Tuning a minibinder against a Flavonifractor protein-tyrosine-phosphatase

The starting design is a 70-residue minibinder that lays two helices against a mostly helical patch of a protein-tyrosine-phosphatase from Flavonifractor. All structures and binding outcomes here are computed, not measured.

Target sequence: MTDSHTHILPGMDDGARDVETSLELLRMEREQGVDRVVFTPHFYREKEDVSSFLSRRCEALSRLEAAAAQLPARERVALPRWELGAEVAWMPNLADREELKDLCLGQSNYFLLELPFTPWRDQMISQLYELLGRGQFIPVIAHLDRYWDKQRKEQIEQLLHLGVPIQLSANILLKFFSRRKALQMIQQGQIFLLASDCHSLHHRPPNLGPAVKVVARKLGWRQARRLCRWAEDVSSKREEL

Starting binder: QLYTPEDAADERELIRNDVEQLKEMIAQGSPKVPKGFQILVDILMEFYQKIGQPITREQATEKLKALIAQ

This is the structural model for those sequences.
Amino acid sequence: MTDSHTHILPGMDDGARDVETSLELLRMEREQGVDRVVFTPHFYREKEDVSSFLSRRCEALSRLEAAAAQLPARERVALPRWELGAEVAWMPNLADREELKDLCLGQSNYFLLELPFTPWRDQMISQLYELLGRGQFIPVIAHLDRYWDKQRKEQIEQLLHLGVPIQLSANILLKFFSRRKALQMIQQGQIFLLASDCHSLHHRPPNLGPAVKVVARKLGWRQARRLCRWAEDVSSKREEL
Amino acid sequence: QLYTPEDAADERELIRNDVEQLKEMIAQGSPKVPKGFQILVDILMEFYQKIGQPITREQATEKLKALIAQ
Repeated sequence: MTDSHTHILPGMDDGARDVETSLELLRMEREQGVDRVVFTPHFYREKEDVSSFLSRRCEALSRLEAAAAQLPARERVALPRWELGAEVAWMPNLADREELKDLCLGQSNYFLLELPFTPWRDQMISQLYELLGRGQFIPVIAHLDRYWDKQRKEQIEQLLHLGVPIQLSANILLKFFSRRKALQMIQQGQIFLLASDCHSLHHRPPNLGPAVKVVARKLGWRQARRLCRWAEDVSSKREEL
Repeated sequence: QLYTPEDAADERELIRNDVEQLKEMIAQGSPKVPKGFQILVDILMEFYQKIGQPITREQATEKLKALIAQ
């Protein structure tokens, strides 16, 4: 099982602060049946350019790999495998951004996109259409659930009609108040994948395993497997036939 | 498609977490507590139906009150 949205790399963002926390988060992922993770630290173009981000990401990965190499072999093989990506914050003229090639999930042409938390401007949807029209990169919309009560219903519907992958936060399946709406959207085919968006051991922990179990129990294993397949596919190199 | 003892154990754990969430809402004075309480009553009734021990809404309400008081 793949978790394609994580803040596990040490010291990159508001996620794991140190390597010890990173390793603990990886152990929690594996305990839940996650054998592959994508590290998706926040990328804010207004804070740094892509070369600075890639350099910091490389250094954080090297620190994690060095610490993992110090573990006994039995403990090291009990960690999930990992890939690199980014959670790309919305930026103007997204379709023109050549740096997207370096921000994709693993070896894919998908990138994780965090939309604004401010009211969405009408040009946002048209810029997403423009990006798709270029045929180079496909946005995976991060944590759509965080926009449900913040954005106009019409704009949410326009986003859903794009046909791009939509990610829900795993935690909303574990919250009794939001569970029914999440399950309805999954059943209607509006949601492509779940991911943890994990940041910490206690407040925002890895939780993809329990969330997928809720889907399997409420909607059946076929729906749960579909979500798991999408989570893998958005971060995997696709073979051409 | 069987509902196994493992399935029941996993659902008990989910319900425990749901009760803890309701207790947090109560402690914070959330105006959503009355609706949250009824949602959790429904969840308990569904669970007891699945394990072959169906209960009334009144019985589920009393169970939930007891769980909150722990």

The target presents two phenylalanines, Phe176 and Phe177, which the binder surrounds with Leu22 and Met25 from helix 1 and Lys32, Lys35 and Ile39 from helix 2. Binder Gln21 hydrogen-bonds to the backbone of target Leu174. Much of the remaining site is basic: binder Asp18 pairs with target Arg179, Asp7 with target Arg217, and Asp10 with target Lys213 and Arg217. Throughout, residues numbered up to 70 are the binder's, and higher numbers are the target's.

1. D10Q+E11Q neutralizes two helix 1 acids: Asp10, paired with target Lys213 and Arg217, and Glu11, which grazes Lys218. Relative to the starting design, our first incumbent, the mutant is predicted to be a poorer binder. It has no reliable pose, but losing negative charge opposite a basic patch is a plausible cause.

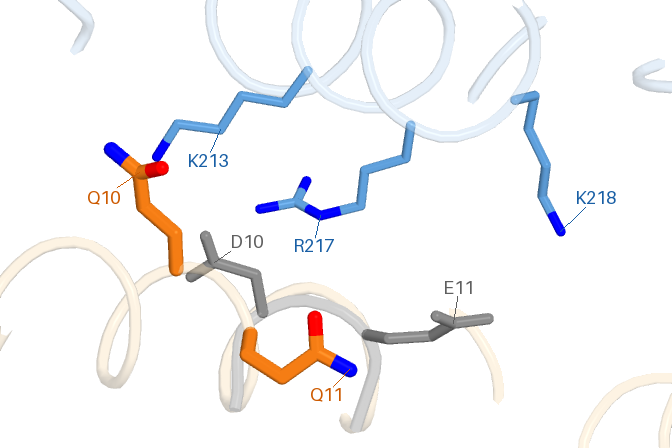
D10Q+E11Q overlaid on the incumbent's pose near target Lys213, Arg217 and Lys218, with old side chains gray, new ones orange and target residues blue. These views use one predicted model apiece and draw its polar contacts as dashes; a bond that most other predictions lack is treated as absent in the text.

2. E11K+G36P reverses the charge of Glu11, beside target Lys218, and replaces helix 2's Gly36, which brushes both phenylalanines. The prediction is that it binds far worse. No dependable pose emerges. Lysine could repel the basic patch and proline could distort the helix, and either might be enough.

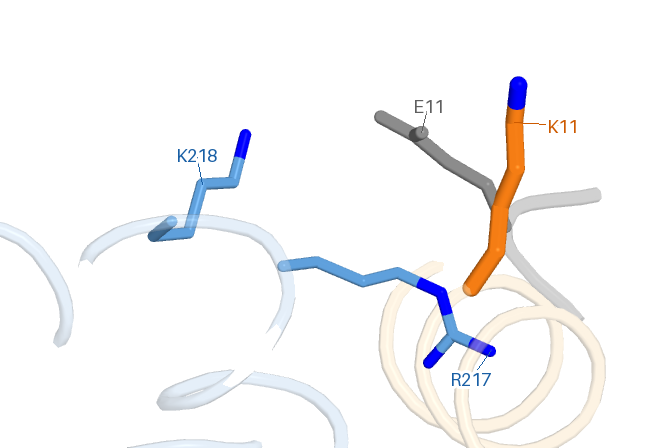
E11K superimposed on the incumbent's pose, with target Arg217 and Lys218.

3. D18W replaces the helix 1 aspartate that rests against target Phe176 and forms a salt bridge with Arg179. Carrying it, the binder is expected to be much weaker than the incumbent. Its placement is uncertain, but tryptophan cannot keep the salt bridge and may be too bulky for this spot.

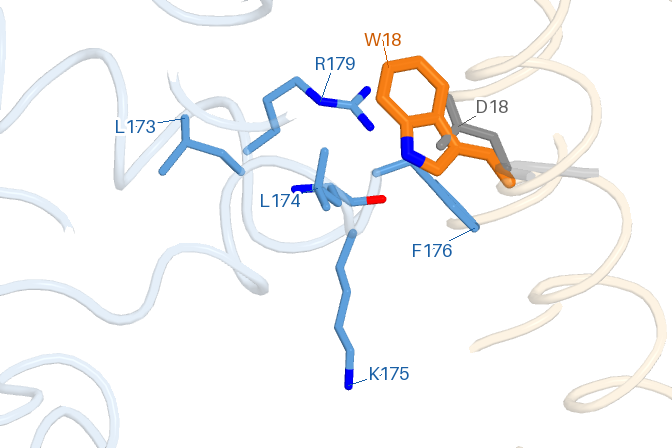
D18W laid over the incumbent's pose, among target Leu174, Lys175, Phe176 and Arg179.

4. L22E+K35F changes Leu22, which lies against target Phe176, and Lys35, which lies against Phe177. The pair is computed to be strongly affinity-reducing. The mutant cannot be placed with confidence. A carboxylate against an aromatic face is a reasonable suspect, although the new phenylalanine may also fit badly.

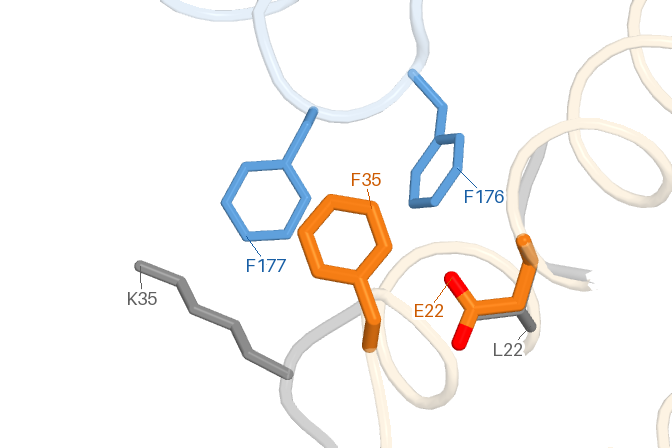
L22E+K35F overlaid on the incumbent's pose beside target Phe176 and Phe177.

5. E20Q+K35Q puts glutamine at helix 1's Glu20, which has no lasting target contact, and at Lys35, alongside target Phe177. Modelling suggests better binding, and this mutant becomes the incumbent. Gln35 keeps the Phe177 contact, while Gln20 stays off the interface. Shedding a positive charge near a basic site may help, but neither mutation is tested alone.

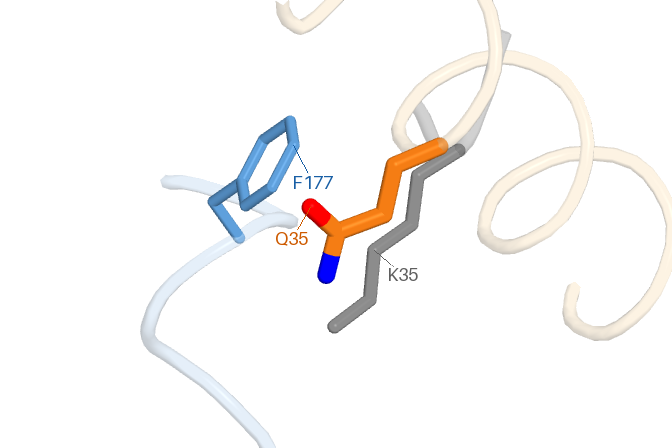
K35Q next to target Phe177.

6. E6P+E11F alters helix 1 at Glu6, which makes no regular contact, and Glu11, which in this incumbent forms a salt bridge with target Lys218. Against the incumbent, it is predicted to make a far poorer binder. Phe11 leans on Arg217, and binder Glu46 picks up Lys218. That exchange may not repay the lost bridge, and proline may also unsettle the helix.

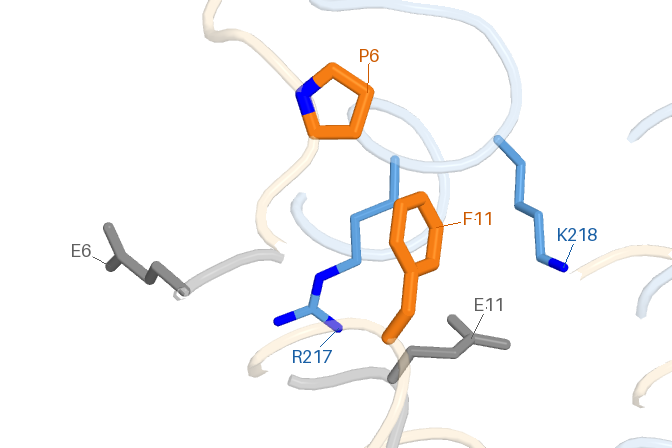
E6P+E11F with target Arg217 and Lys218.

7. E46R reverses the charge of a helix 2 glutamate that pairs with target Arg180. The mutant is modelled as binding far worse. Arg46 now sits close to Arg180, so an attraction has probably become a repulsion. Because this is a single mutation, the loss can be assigned to position 46.

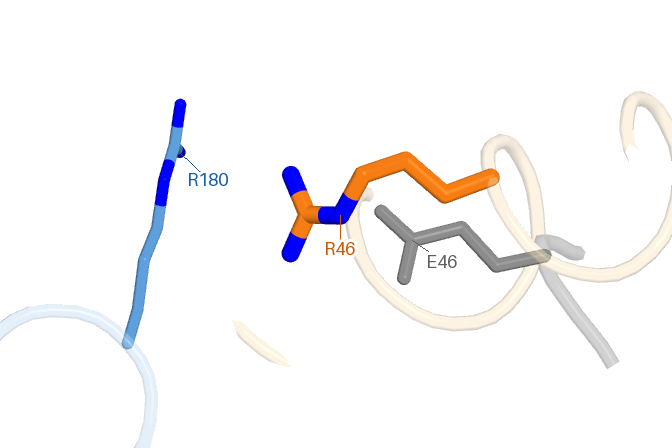
E46R beside target Arg180.

8. L14D+I39M changes helix 1's Leu14, which touches target Arg179 and Val214, and Ile39, which touches both phenylalanines. With these mutations, the binder is expected to be much weaker than the incumbent. Met39 keeps both aromatic contacts, whereas Asp14 trades the leucine's packing for a salt bridge to Arg217. Lost nonpolar contact is a likely cost, though methionine may contribute too.

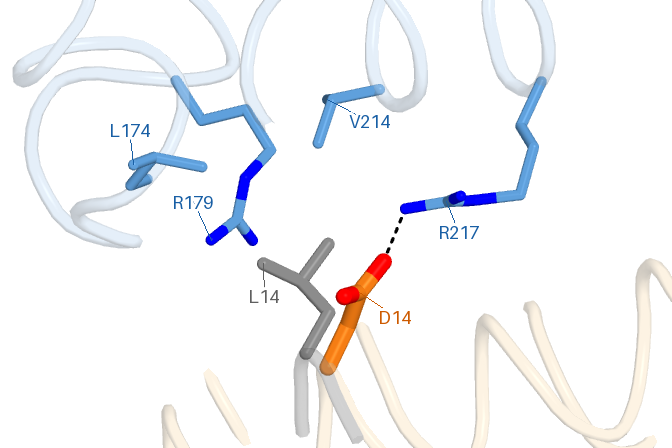
L14D among target Leu174, Arg179, Val214 and Arg217.

9. E11K+I43V replaces Glu11, the partner of target Lys218, and shortens helix 2's Ile43, which only skims Phe176 and Arg179. The computed effect is sharply affinity-reducing. There is no trustworthy pose to inspect. Charge repulsion would fit both mutants containing Lys11, but each has a second mutation.

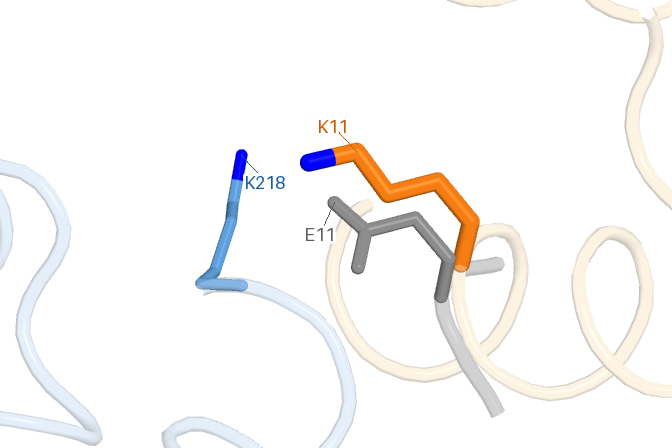
E11K near target Lys218.

10. D7E adds a methylene to Asp7 in helix 1, which in the incumbent only just reaches target Arg217. The calculation points to better binding, so the mutation is carried forward. Glu7 lies against Arg217, and binder Glu46 gains a salt bridge to Lys218. The extra reach probably improves contact with the arginine while preserving the negative charge.

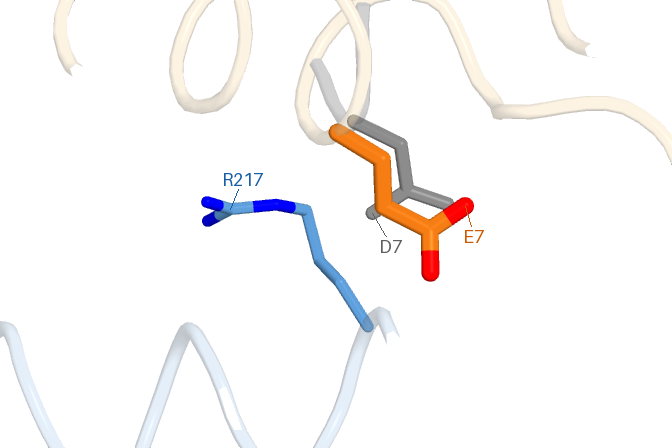
D7E alongside target Arg217.

11. L14D, now alone, removes a leucine that contacts target Leu174, Arg179 and Val214. Compared with the incumbent, the predicted result is a poorer binder. Asp14 again bridges to Arg217, which apparently does not make up for the lost packing. Even a basic site has nonpolar surface, including the carbon stems of its arginines, and leucine is well suited to covering it.

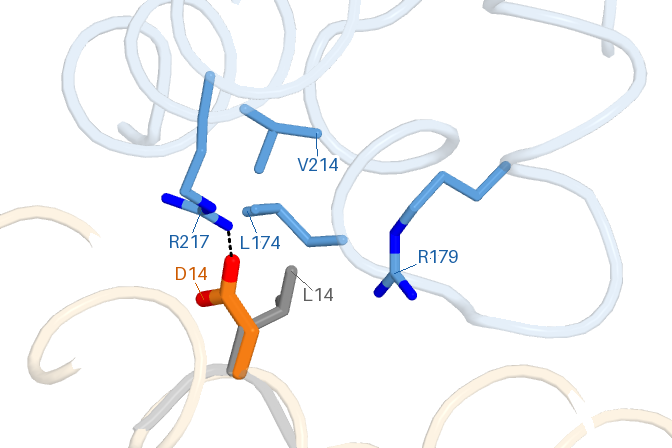
L14D alone, with target Leu174, Arg179, Val214 and Arg217.

12. D10E+E11D swaps the lengths of two acids: Asp10, resting on target Arg217, and Glu11, which lies along Arg217 and pairs with both it and Lys218. The mutant is predicted to bind far worse. Glu10 bridges to Arg217, and Asp11 keeps both bridges but loses its packing. Binder Glu46 also loses Lys218, which now lies near binder Lys50. Since net charge is unchanged, geometry is the likely problem.

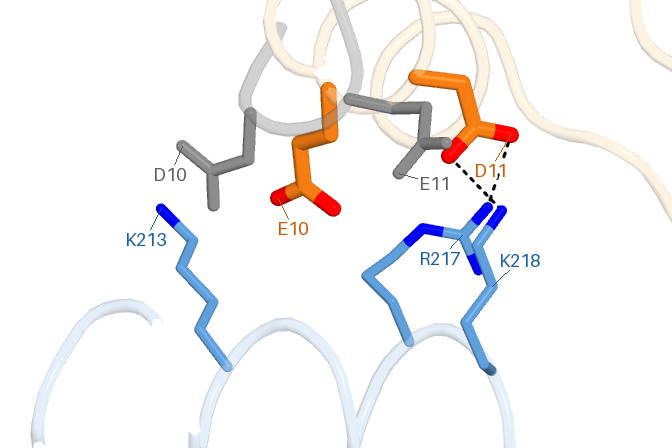
D10E+E11D with target Lys213, Arg217 and Lys218.

13. S30D+L40V changes Ser30, a loop residue without persistent target contact, and helix 2's Leu40, which meets target Phe176. Carrying both, the binder is expected to be stronger, and it becomes the incumbent. Val40 still meets Phe176 and Asp30 gains no steady partner, so the contacts do not explain the gain. A closer fit or a more negative overall charge is possible.

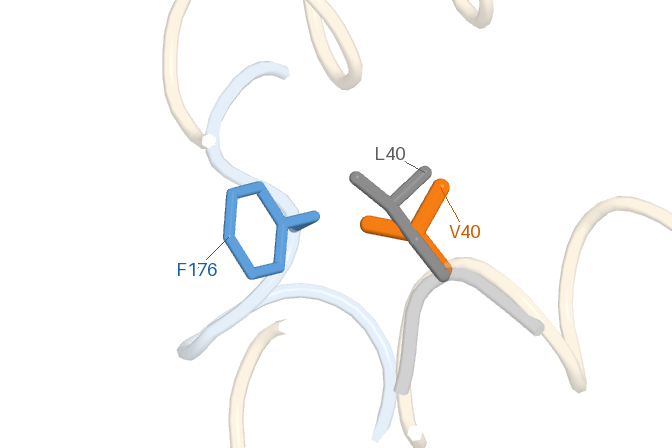
L40V beside target Phe176.

14. Q21F+G36M replaces Gln21, which hydrogen-bonds to the target's Leu174 backbone and touches Lys175 and Phe176, and Gly36, at the edge of both phenylalanines. The combination is modelled as heavily affinity-reducing. Phe21 shifts to Phe177, losing the hydrogen bond, and Met36 contacts both rings. Binder Leu22 and Lys32 lose their aromatic contacts, and binder Tyr3 its hydrogen bond to Lys218. The added bulk may be prying the interface apart.

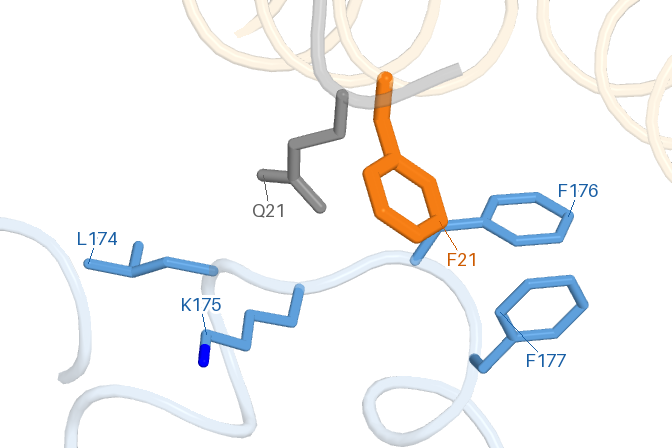
Q21F among target Leu174, Lys175, Phe176 and Phe177.

15. D10Q+K32M removes the charges of Asp10, against target Arg217, and Lys32, against Phe177. Next to the incumbent, this is computed to be a far poorer binder. Both contacts survive, and Gln10 even hydrogen-bonds to Arg217, so they offer little explanation. Position 10 may need its charge, although Met32 could share the blame.

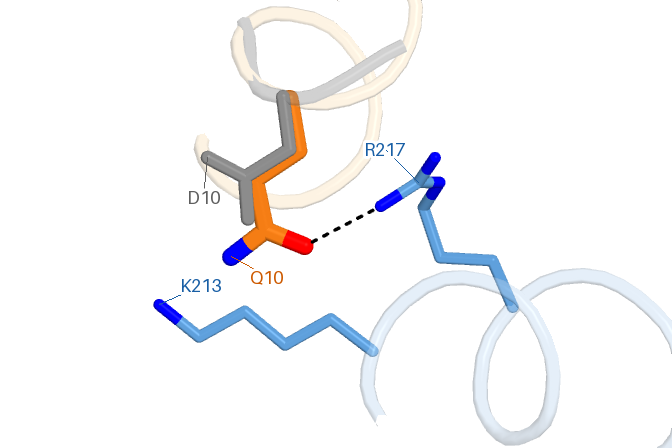
D10Q near target Lys213 and Arg217.

16. D10Q+D18Q neutralizes Asp10, beside target Arg217, and Asp18, which touches Phe176 and pairs with Arg179. The prediction has it binding far worse. No pose is reliable, but glutamine cannot replace the Arg179 salt bridge. The result agrees with D18W and the other D10Q mutants, suggesting that one or both acids matter.

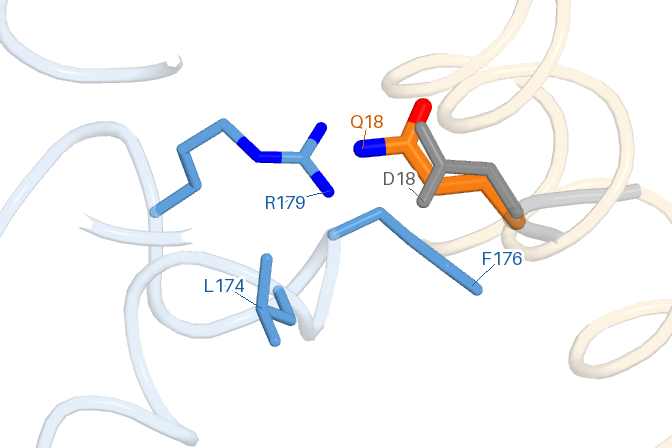
D18Q superimposed on the incumbent's pose, with target Leu174, Phe176 and Arg179.

17. E7Q+Q21E moves a negative charge along helix 1, from Glu7 on target Arg217 to position 21, where glutamine contacts Leu174, Lys175 and Phe176. Modelling suggests essentially unchanged binding, and the incumbent stays. Gln7 still rests on Arg217, while Glu21 retains only Phe176. Length may count for more than charge at position 7, and the backbone hydrogen bond may be dispensable, unless the two effects cancel.

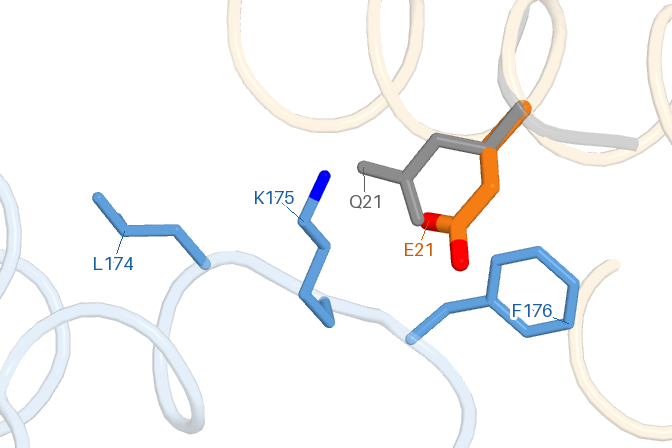
Q21E with target Leu174, Lys175 and Phe176.

The best design is mutant 13, which carries D7E+E20Q+S30D+K35Q+L40V. It is predicted to bind far better than the starting design, and its interface is modelled with confidence.

Final binder: QLYTPEEAADERELIRNDVQQLKEMIAQGDPKVPQGFQIVVDILMEFYQKIGQPITREQATEKLKALIAQ

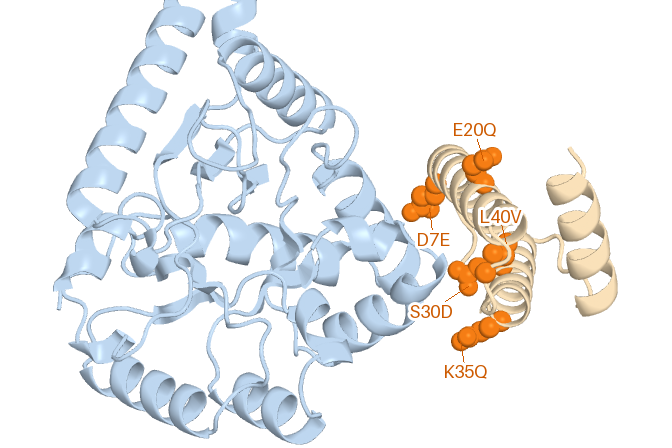
The final complex, with the target pale blue, the binder pale orange and the side chains that differ from the start as orange spheres.

So what does this target want? The predictions favor a close-fitting, largely nonpolar cradle for target Phe176 and Phe177. Binder Leu22, Met25, Ile39 and Val40 supply it, with Gln21, Lys32 and Gln35 completing the contact. They also favor keeping leucine at binder position 14, against target Leu174 and Arg179.

Around that core, the predictions favor acids of suitable length opposite the target's basic residues: binder Asp18 for Arg179, Glu46 for Arg180, Glu7 and Asp10 for Arg217, and Glu11 for Arg217 and Lys218, where binder Tyr3 also makes contact. Single mutations support the choices at positions 7, 14, 18 and 46, while the rest depend on paired mutations or contacts alone.

The predictions argue against positive charge at binder positions 11 and 46, tryptophan at 18, and trading Leu14's packing for a salt bridge. With less certainty, they also disfavor an acid at 22, neutralizing Asp10, prolines in the helices, and added bulk at 21 and 36 together.